# Editing a helical minibinder against riboflavin synthase

The starting design is a 67-residue minibinder that lays its first and third helices against riboflavin synthase from a Poribacteria bacterium. All structures and effects on binding described here are computed, not measured.

Target sequence: MFTGIIQEIGTIQRISPGQSCKIMIRAKRILKDVAIGDSVSVDGACLTVATFDKAGFQVDAMPETIERTTLKYLKVGSRVNMEASLKLGDKMGGHWVTGHVDGTGKILNTEKAGNSIIYEISISRELSEYLVPKGSVAVDGISLTIIECGEAAFSIGLIPHTLQNTTLVEKGIGDHVNLETDVIGKYVRRHLKGSSDGSVTEKLLRESGFI

Starting design: SIEPLRLLLELLRFFMVGASPAQLRRVAERIAALRRAARRSGDERERREGLHDADAFQNMLRQAERQ

Co-folded model of the target and the binder:
Amino acid sequence: MFTGIIQEIGTIQRISPGQSCKIMIRAKRILKDVAIGDSVSVDGACLTVATFDKAGFQVDAMPETIERTTLKYLKVGSRVNMEASLKLGDKMGGHWVTGHVDGTGKILNTEKAGNSIIYEISISRELSEYLVPKGSVAVDGISLTIIECGEAAFSIGLIPHTLQNTTLVEKGIGDHVNLETDVIGKYVRRHLKGSSDGSVTEKLLRESGFI
Amino acid sequence: SIEPLRLLLELLRFFMVGASPAQLRRVAERIAALRRAARRSGDERERREGLHDADAFQNMLRQAERQ
């Protein structure tokens, strides 16, 4: 589990194709508390640490994970957003981010708005059903607030802190991003579409401590 | 069905307060049941979504086990 608050930008040092793609990532901060078998978010994809040393760590990525995410576009020298998995007692700075990417989008437009940049990003019609204005979405593992959303695209605003501390500022029109819709909102919305008395859903959320 | 939402909320609670081995095993069985139900679906969208859900929940369970 992750929060969508990026801790470090890593650099791809090596990609070795095969039955499981081996990716070596240069890192510093993530390595302080890392252990073999730990989960790390890499551009929002939850990957398992296979080995590490003083300079970085290696993950083994399944072919399906590579094909379904922006990981298939990575090259030596590519920069990636990184977040270590949440530990008991950690602060929630964003929202619940699973690291299980729902799909990819493409940057359709960027527009400067004061000190911020507004990005318009494409989304599949199926995934767009889980977006709401002022709701949360993870873009390349970054927890962001939705400004506007429709059946084919949505917009987000990047404030200077996010622009300075993530790779998203390096992406422009035509570039791909990983998307993960808000996991709580997704399953609430699926349940409500299938029937259902909203008071039962609200009761479940209260009893579970989520509202 | 409300089961995917119930399963999600229980998994998220494991990250807030931890989980016993018995709780982890019970959730593992519920994830397996969700996956089997998805494989039996005749609707391609329902099958695809159910398998994606089961994979996401299995990944969350593995992470909770390491806490």
């Amino acid at each position: 589990m992750f929060t969508g608050i990026i801790q470090e930008i890593g650099t791809i040092q090596r990609i070795s194709p095969g039955q499981s793609c081996k990716i070596m990532i240069r890192a510093k901060r993530i390595l302080k508390d890392v252990a073999i078998g730990d989960s790390v978010s890499v551009d929002g994809a939850c990957l398992t640490v296979a080995t590490f040393d003083k300079a970085g760590f290696q993950v083994d990525a399944m072919p399906e994970t590579i094909e379904r995410t922006t990981l298939k576009y990575l090259k030596v020298g590519s920069r990636v957003n990184m977040e270590a998995s949440l530990k008991l007692g950690d602060k929630m700075g964003g929202h619940w981010v699973t690291g299980h990417v729902d799909g990819t989008g493409k940057i359709l437009n960027t527009e400067k708005a004061g000190n911020s940049i507004i990005y318009e990003i494409s989304i599949s019609r199926e995934l767009s059903e889980y977006l709401v204005p002022k709701g949360s979405v993870a873009v390349d593992g970054i927890s962001l607030t939705i400004i506007e959303c429709g059946e084919a695209a949505f917009s987000i605003g990047l404030i200077p802190h996010t622009l300075q501390n993530t790779t998203l500022v390096e992406k422009g029109i035509g570039d791909h991003v990983n998307l993960e819709t808000d996991v709580i909102g997704k399953y609430v919305r699926r349940h409500l579409k299938g029937s259902s008395d909203g008071s039962v859903t609200e009761k479940l959320l209260r009893e579970s401590g989520f509202i | 069905s409300i089961e995917p939402l119930r399963l999600l909320l229980e998994l998220l609670r494991f990250f807030m307060v931890g989980a016993s081995p018995a709780q982890l095993r019970r959730v593992a069985e519920r994830i397996a049941a969700l996956r089997r139900a998805a494989r039996r679906s005749g609707d391609e969208r329902e099958r695809r979504e159910g398998l994606h859900d089961a994979d996401a929940f299995q990944n969350m369970l593995r992470q909770a086990e390491r806490q």

Helix 1 presents a hydrophobic face. Its Leu5, Leu8 and Leu9 rest against the target's C-terminal region, around Tyr187 and Leu204, while its Leu12, Phe15 and Met16 gather around target Trp96. Helix 3 is more polar, running from target Glu126 and Glu129, past Arg190 and His100, to the strand bearing Gly37 and Ser39.

Each mutant is made from and compared with the parent sequence, meaning the best design so far. Edits always refer to the binder.

## Leu5Val + Leu12Val

Leu5Val + Leu12Val is predicted to be very harmful. In the parent sequence, Leu5 touches target Tyr187, Val188 and Leu204, and Leu12 sits among target Met1, Trp96, Ile184 and Phe210. The mutant cannot be placed reliably on the target. Valine's shorter reach and lower helix propensity could both contribute, and neither edit can be blamed alone.

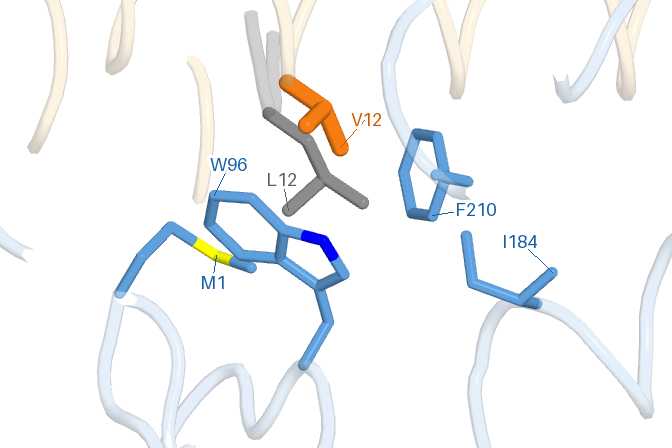
Leu12Val beside target Met1, Trp96, Ile184 and Phe210, with the old side chain gray, the new one orange and target residues blue. Only one of the repeated predictions is pictured each time, with dashes for its possible hydrogen bonds; the text goes by what most predictions agree on, which may be fewer bonds.

## Asn59His + Arg66Lys

On helix 3, Asn59His + Arg66Lys is predicted to be helpful. Asn59 has no stable partner, whereas histidine lies against target Cys46 and His100 and hydrogen-bonds to the Thr98 backbone. Lys66 gives up arginine's links to target Ile36 and Asp38, keeps the bond to the Gly37 backbone, and adds bonds to Ser39 and Thr48. Either edit could account for the gain, and both enter the parent sequence.

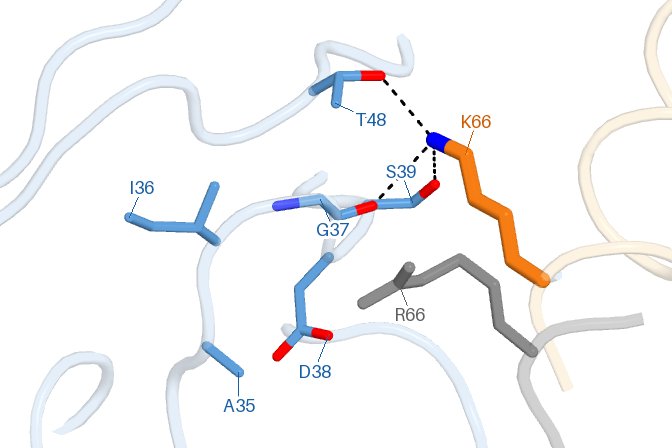
Arg66Lys with target Gly37, Asp38, Ser39 and Thr48.

## Glu49Asp + His59Phe

The prediction for Glu49Asp + His59Phe is harmful. The shorter Asp49 hardly reaches target Arg190. Phe59 still meets target Cys46 and His100, but its ring cannot hydrogen-bond to Thr98, and binder Lys66 loses target Ser39. Both reach and polarity may matter here.

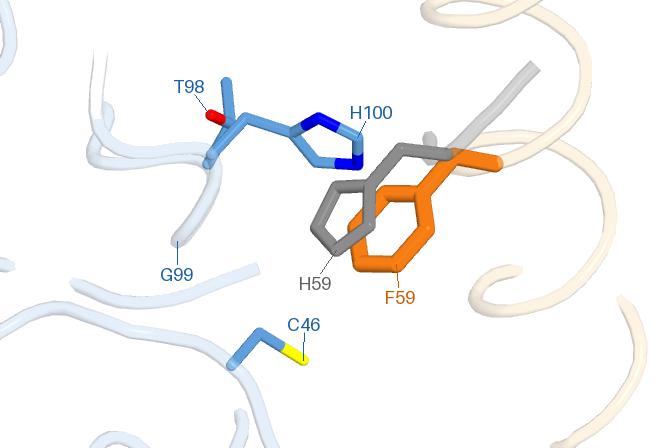
His59Phe near target Cys46, Thr98 and His100.

## Met16Trp

Met16Trp is predicted to be harmful. On helix 1, methionine nestles against target Trp96 and Phe210, while tryptophan only grazes target Leu88, Trp96 and Gly209. The rigid indole probably cannot settle where the flexible chain does.

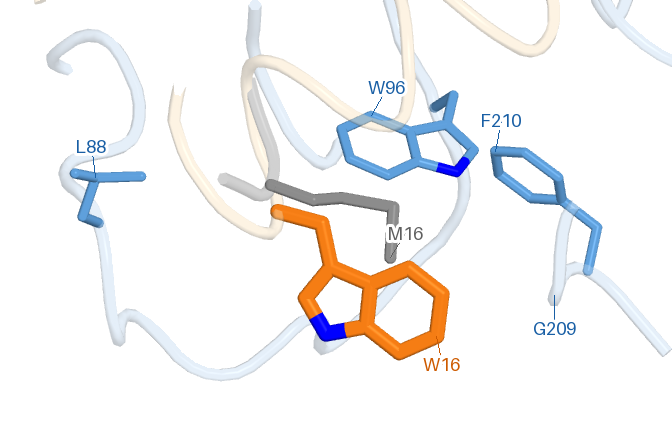
Met16Trp with target Leu88, Trp96, Gly209 and Phe210.

## Leu9Lys

A strongly harmful effect is predicted for Leu9Lys. Leucine covers target Leu204, Leu205, Ser208 and Phe210. Lysine hydrogen-bonds to the Ser208 backbone but leaves both target leucines, and binder Arg6 and Arg13 lose contacts too. The new bond seems poor compensation for uncovering a hydrophobic patch.

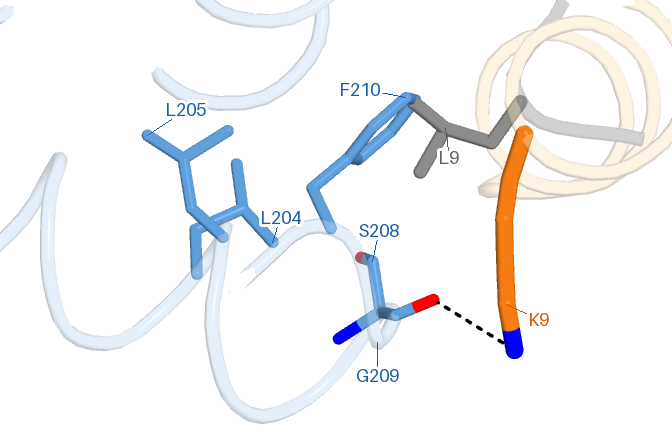
Leu9Lys beside target Leu204, Leu205, Ser208 and Phe210.

## Arg6Trp

Arg6Trp is predicted to be harmful. Both side chains lean from helix 1 onto target Leu204, so the contacts do not explain the difference.

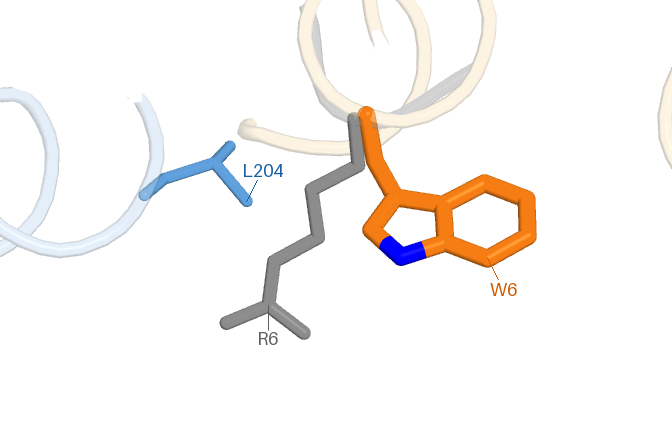
Arg6Trp next to target Leu204.

## His52Trp

His52Trp is predicted to be helpful and joins the parent sequence. Histidine hydrogen-bonds from helix 3 to target Asp102. Tryptophan keeps that bond and also spreads over target Arg68, His100, Val101 and Asp102. A broader ring that retains an NH donor apparently suits this site, even though binder Arg13 lets go of target Ser208 and Phe210.

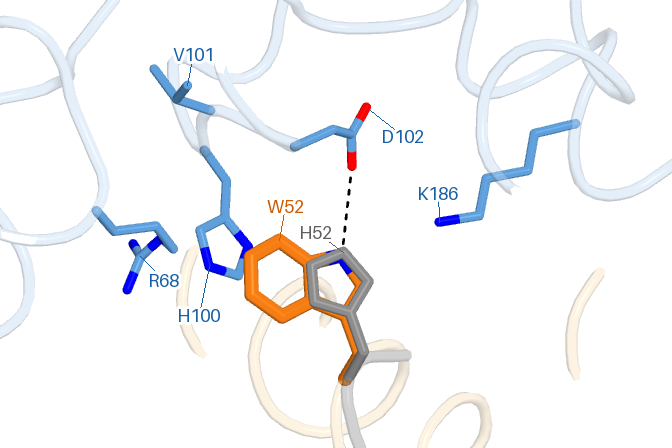
His52Trp among target Arg68, His100, Val101 and Asp102.

## Ile2Val + Leu12Phe

Together, Ile2Val + Leu12Phe are predicted to be harmful. Val2 keeps target His191 but loses Leu204. Phe12 trades target Ile184 for Met1, and binder Met16 comes away from target Trp96 and Phe210. The ring may be crowding its neighbour one helical turn along, though the pair does not isolate that effect.

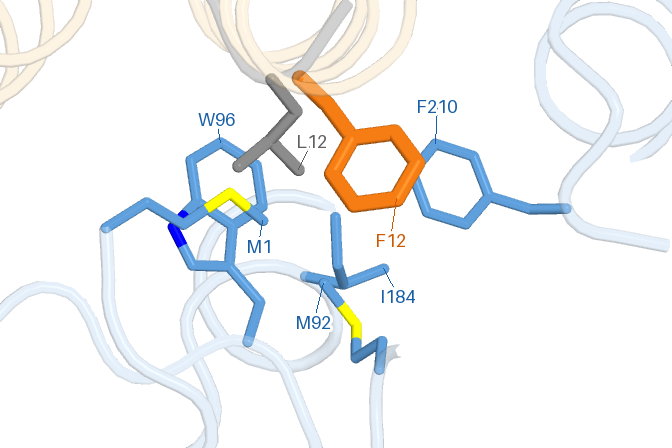
Leu12Phe with target Met1, Trp96, Ile184 and Phe210.

## Arg45Phe

For Arg45Phe, the predicted effect is harmful. Arginine forms a salt bridge from helix 3 to target Glu129, and phenylalanine finds no lasting contact. This acidic edge of the site probably favors a positive charge.

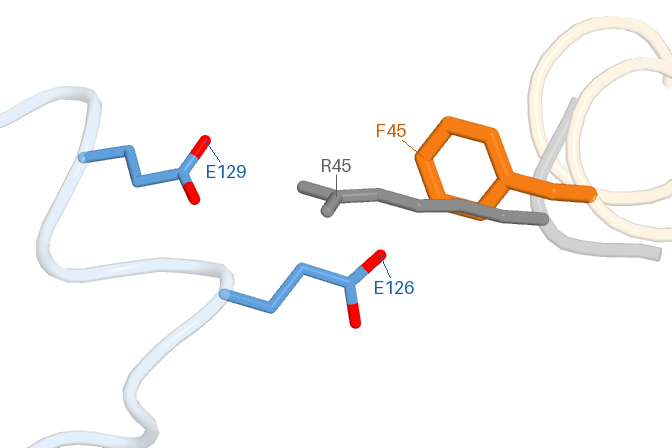
Arg45Phe near target Glu126 and Glu129.

## Arg45Glu + Lys66Ser

Arg45Glu + Lys66Ser is predicted to be harmful. Glu45 forfeits the bridge to target Glu129, and Ser66 appears too short for lysine's bonds to target Gly37, Ser39 and Thr48. Between them, binder Trp52 loses target Val101 and its bond to Asp102, suggesting that the disturbance spreads along helix 3.

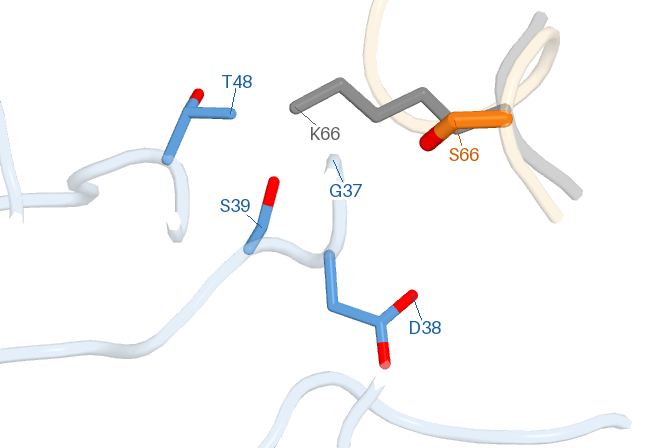
Lys66Ser with target Gly37, Asp38, Ser39 and Thr48.

## Arg6Met + Leu12Phe

The Arg6Met + Leu12Phe mutant comes out as harmful in the prediction. Met6 only brushes target Leu204, where arginine rests. Phe12 reaches target Met1 and Met92 but leaves Ile184, and binder Met16 again loses its aromatic partners. New contacts from binder Leu8 and Met60 to target Trp96 do not appear to compensate.

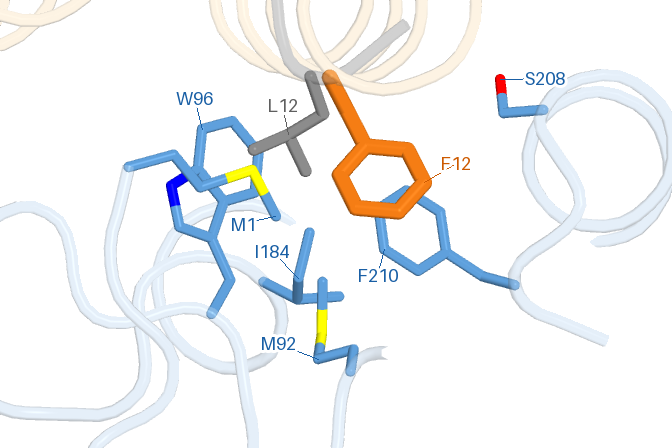
Leu12Phe among target Met1, Met92, Trp96, Ile184 and Phe210.

## Trp52Tyr + His59Asn

Trp52Tyr + His59Asn is predicted to be severely harmful. Tyrosine hydrogen-bonds to the backbone of target Val101 and Asp102 but lacks tryptophan's contact with Arg68. Returning position 59 to asparagine removes the bond to target Thr98 and leaves only glancing contacts, while binder Lys66 loses target Ser39 and Thr48. Reduced ring coverage at both positions is a plausible cause.

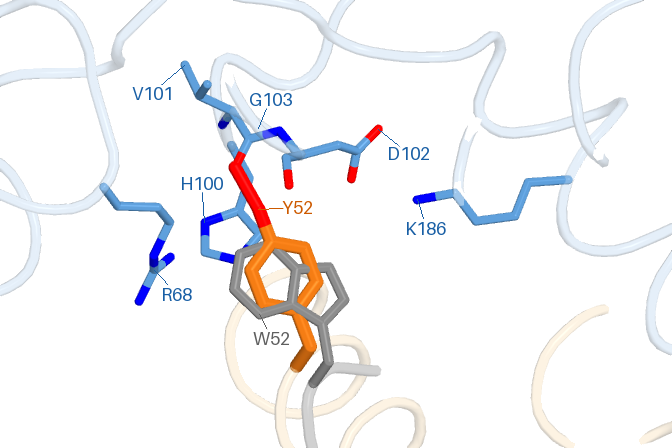
Trp52Tyr beside target Arg68, His100, Val101 and Asp102.

## Ile2Leu + Leu12Phe

A harmful result is predicted for Ile2Leu + Leu12Phe. Like valine, Leu2 holds target His191 without reaching Leu204. Phe12 once more leaves target Ile184 for Met1 and Met92, and binder Met16 disengages. The recurring pattern casts suspicion on the phenylalanine.

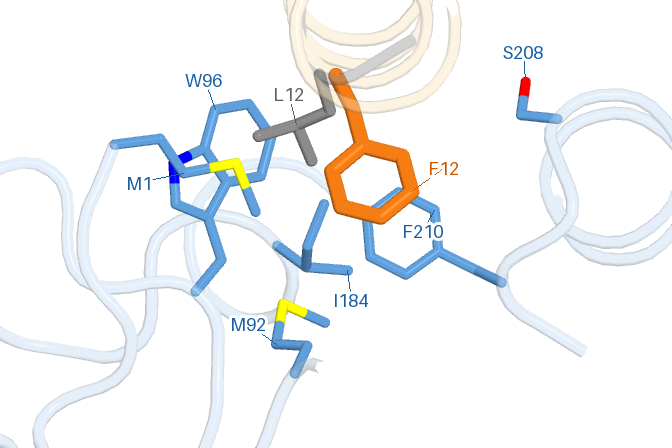
Leu12Phe near target Met1, Met92, Trp96 and Ile184.

## Leu12Phe

On its own, Leu12Phe is predicted to be very harmful. The ring gains target Met1 and Met92 but loses Ile184. Binder Met16 loses target Phe210, and binder Asp53 its salt bridge to target Lys186. Leucine's shape therefore seems to matter more than added hydrophobic area. The contacts leave unclear why the paired versions fare less badly.

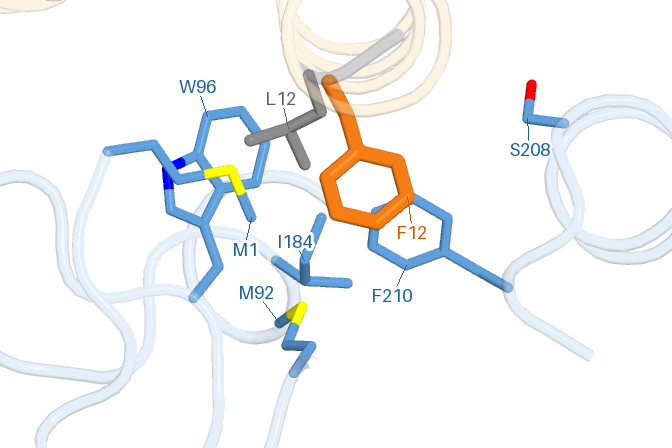
Leu12Phe surrounded by target Met1, Met92, Trp96, Ile184 and Phe210.

## Ala56Thr + Met60Leu

Ala56Thr + Met60Leu is predicted to be helpful, and both helix 3 edits are carried forward. Where alanine simply touches target His100, threonine hydrogen-bonds to it. Leu60 keeps methionine's partners, target Met1 and Thr98, with a less flexible side chain. Either feature might outweigh the packing lost between binder Trp52 and target Asp102, and between binder Gln63 and target Cys46.

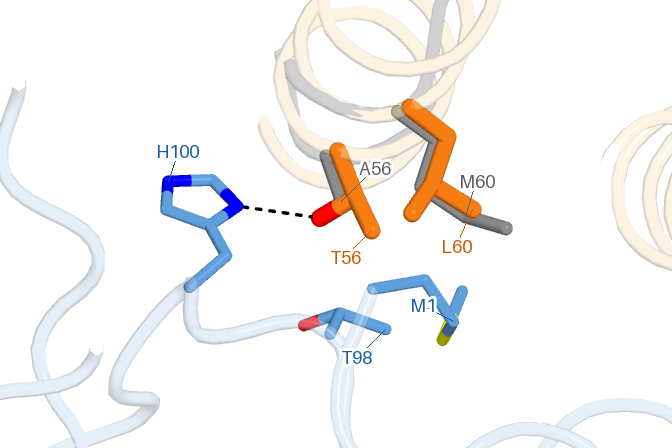
Ala56Thr + Met60Leu with target Met1, Thr98 and His100.

## Leu12Met + Trp52Tyr

The predicted effect of Leu12Met + Trp52Tyr is highly harmful. Met12 keeps target Trp96, Ile184 and Phe210 but loses Met1. Tyr52 bonds to target Val101 and Asp102, yet again misses Arg68. Extra hydrogen bonding may not replace the indole's surface, although tyrosine is not tested alone.

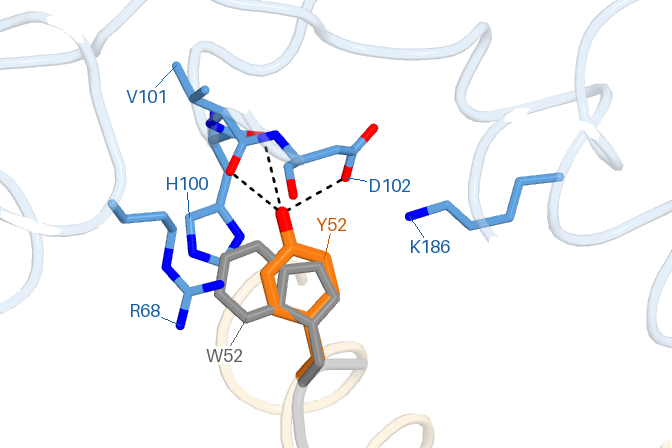
Trp52Tyr with target Arg68, His100, Val101 and Asp102.

## Gln63Arg

Gln63Arg is predicted to be very harmful. Glutamine hydrogen-bonds to the backbone of target Met1 and Thr98. Arginine turns instead to target Ser39 and Cys46, and binder Lys66 loses its bonds to target Gly37, Ser39 and Thr48. The neighbouring positive side chains probably compete for the same spot.

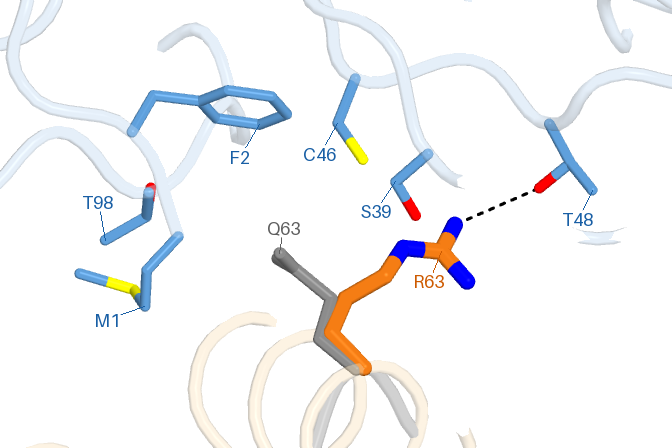
Gln63Arg among target Met1, Ser39, Cys46 and Thr98.

## Leu9Glu

Leu9Glu is harmful by prediction. Glutamate retains only target Ser208, giving up Leu204, Leu205 and Phe210, and binder Met16 also loses target Phe210. As with lysine, a charge seems ill suited to this nonpolar patch.

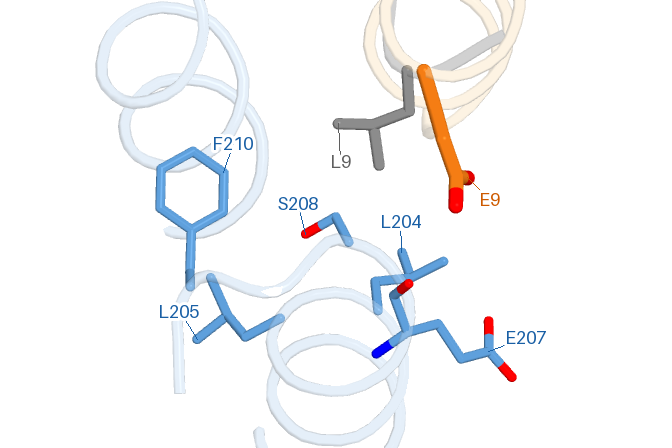
Leu9Glu beside target Leu204, Leu205, Ser208 and Phe210.

## His52Trp + Ala56Thr + Asn59His + Met60Leu + Arg66Lys

The best design overall carries these edits, all on helix 3, and is predicted to be a large improvement on the start, with a confidently modelled interface.

Final design: SIEPLRLLLELLRFFMVGASPAQLRRVAERIAALRRAARRSGDERERREGLWDADTFQHLLRQAEKQ

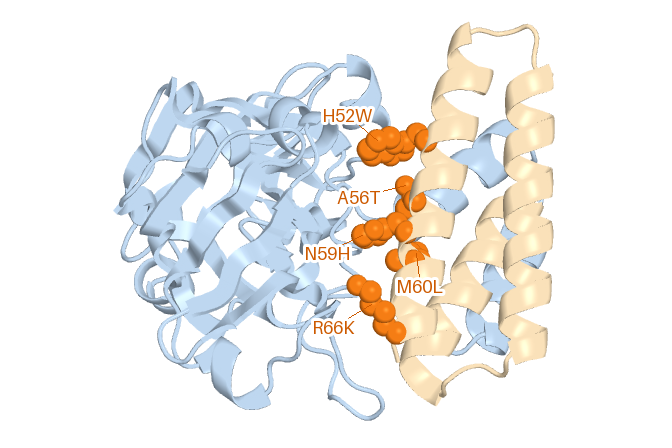
The final complex, with the target pale blue, the binder pale orange and side chains that differ from the start as orange spheres.

## What this target wants from a binder

On helix 1, the predictions favor keeping the original hydrophobic face: Leu9 over target Leu204 and Leu205, Leu12 against target Ile184 and Trp96, and a flexible Met16 beside it. Binder Leu5 and Leu8 extend that face to target Tyr187, though neither is tested alone. Charges at binder position 9, aromatic bulk at 12 or 16, tryptophan at 6, and valines at both 5 and 12 are disfavored.

On helix 3, they favor side chains that combine close fit with hydrogen bonding. The clearest cases are Trp52 at target Asp102, Gln63 at the backbone of target Met1 and Thr98, and a positive Arg45 facing target Glu129. Binder His59 with Lys66, and Thr56 with Leu60, are supported as pairs, supplying polar contacts around target His100 and Ser39 and nonpolar cover for target Met1. The predictions argue against removing the positive charge at binder position 45, against arginine at 63 beside Lys66 and, on paired evidence only, against tyrosine at 52 or a short side chain at 66.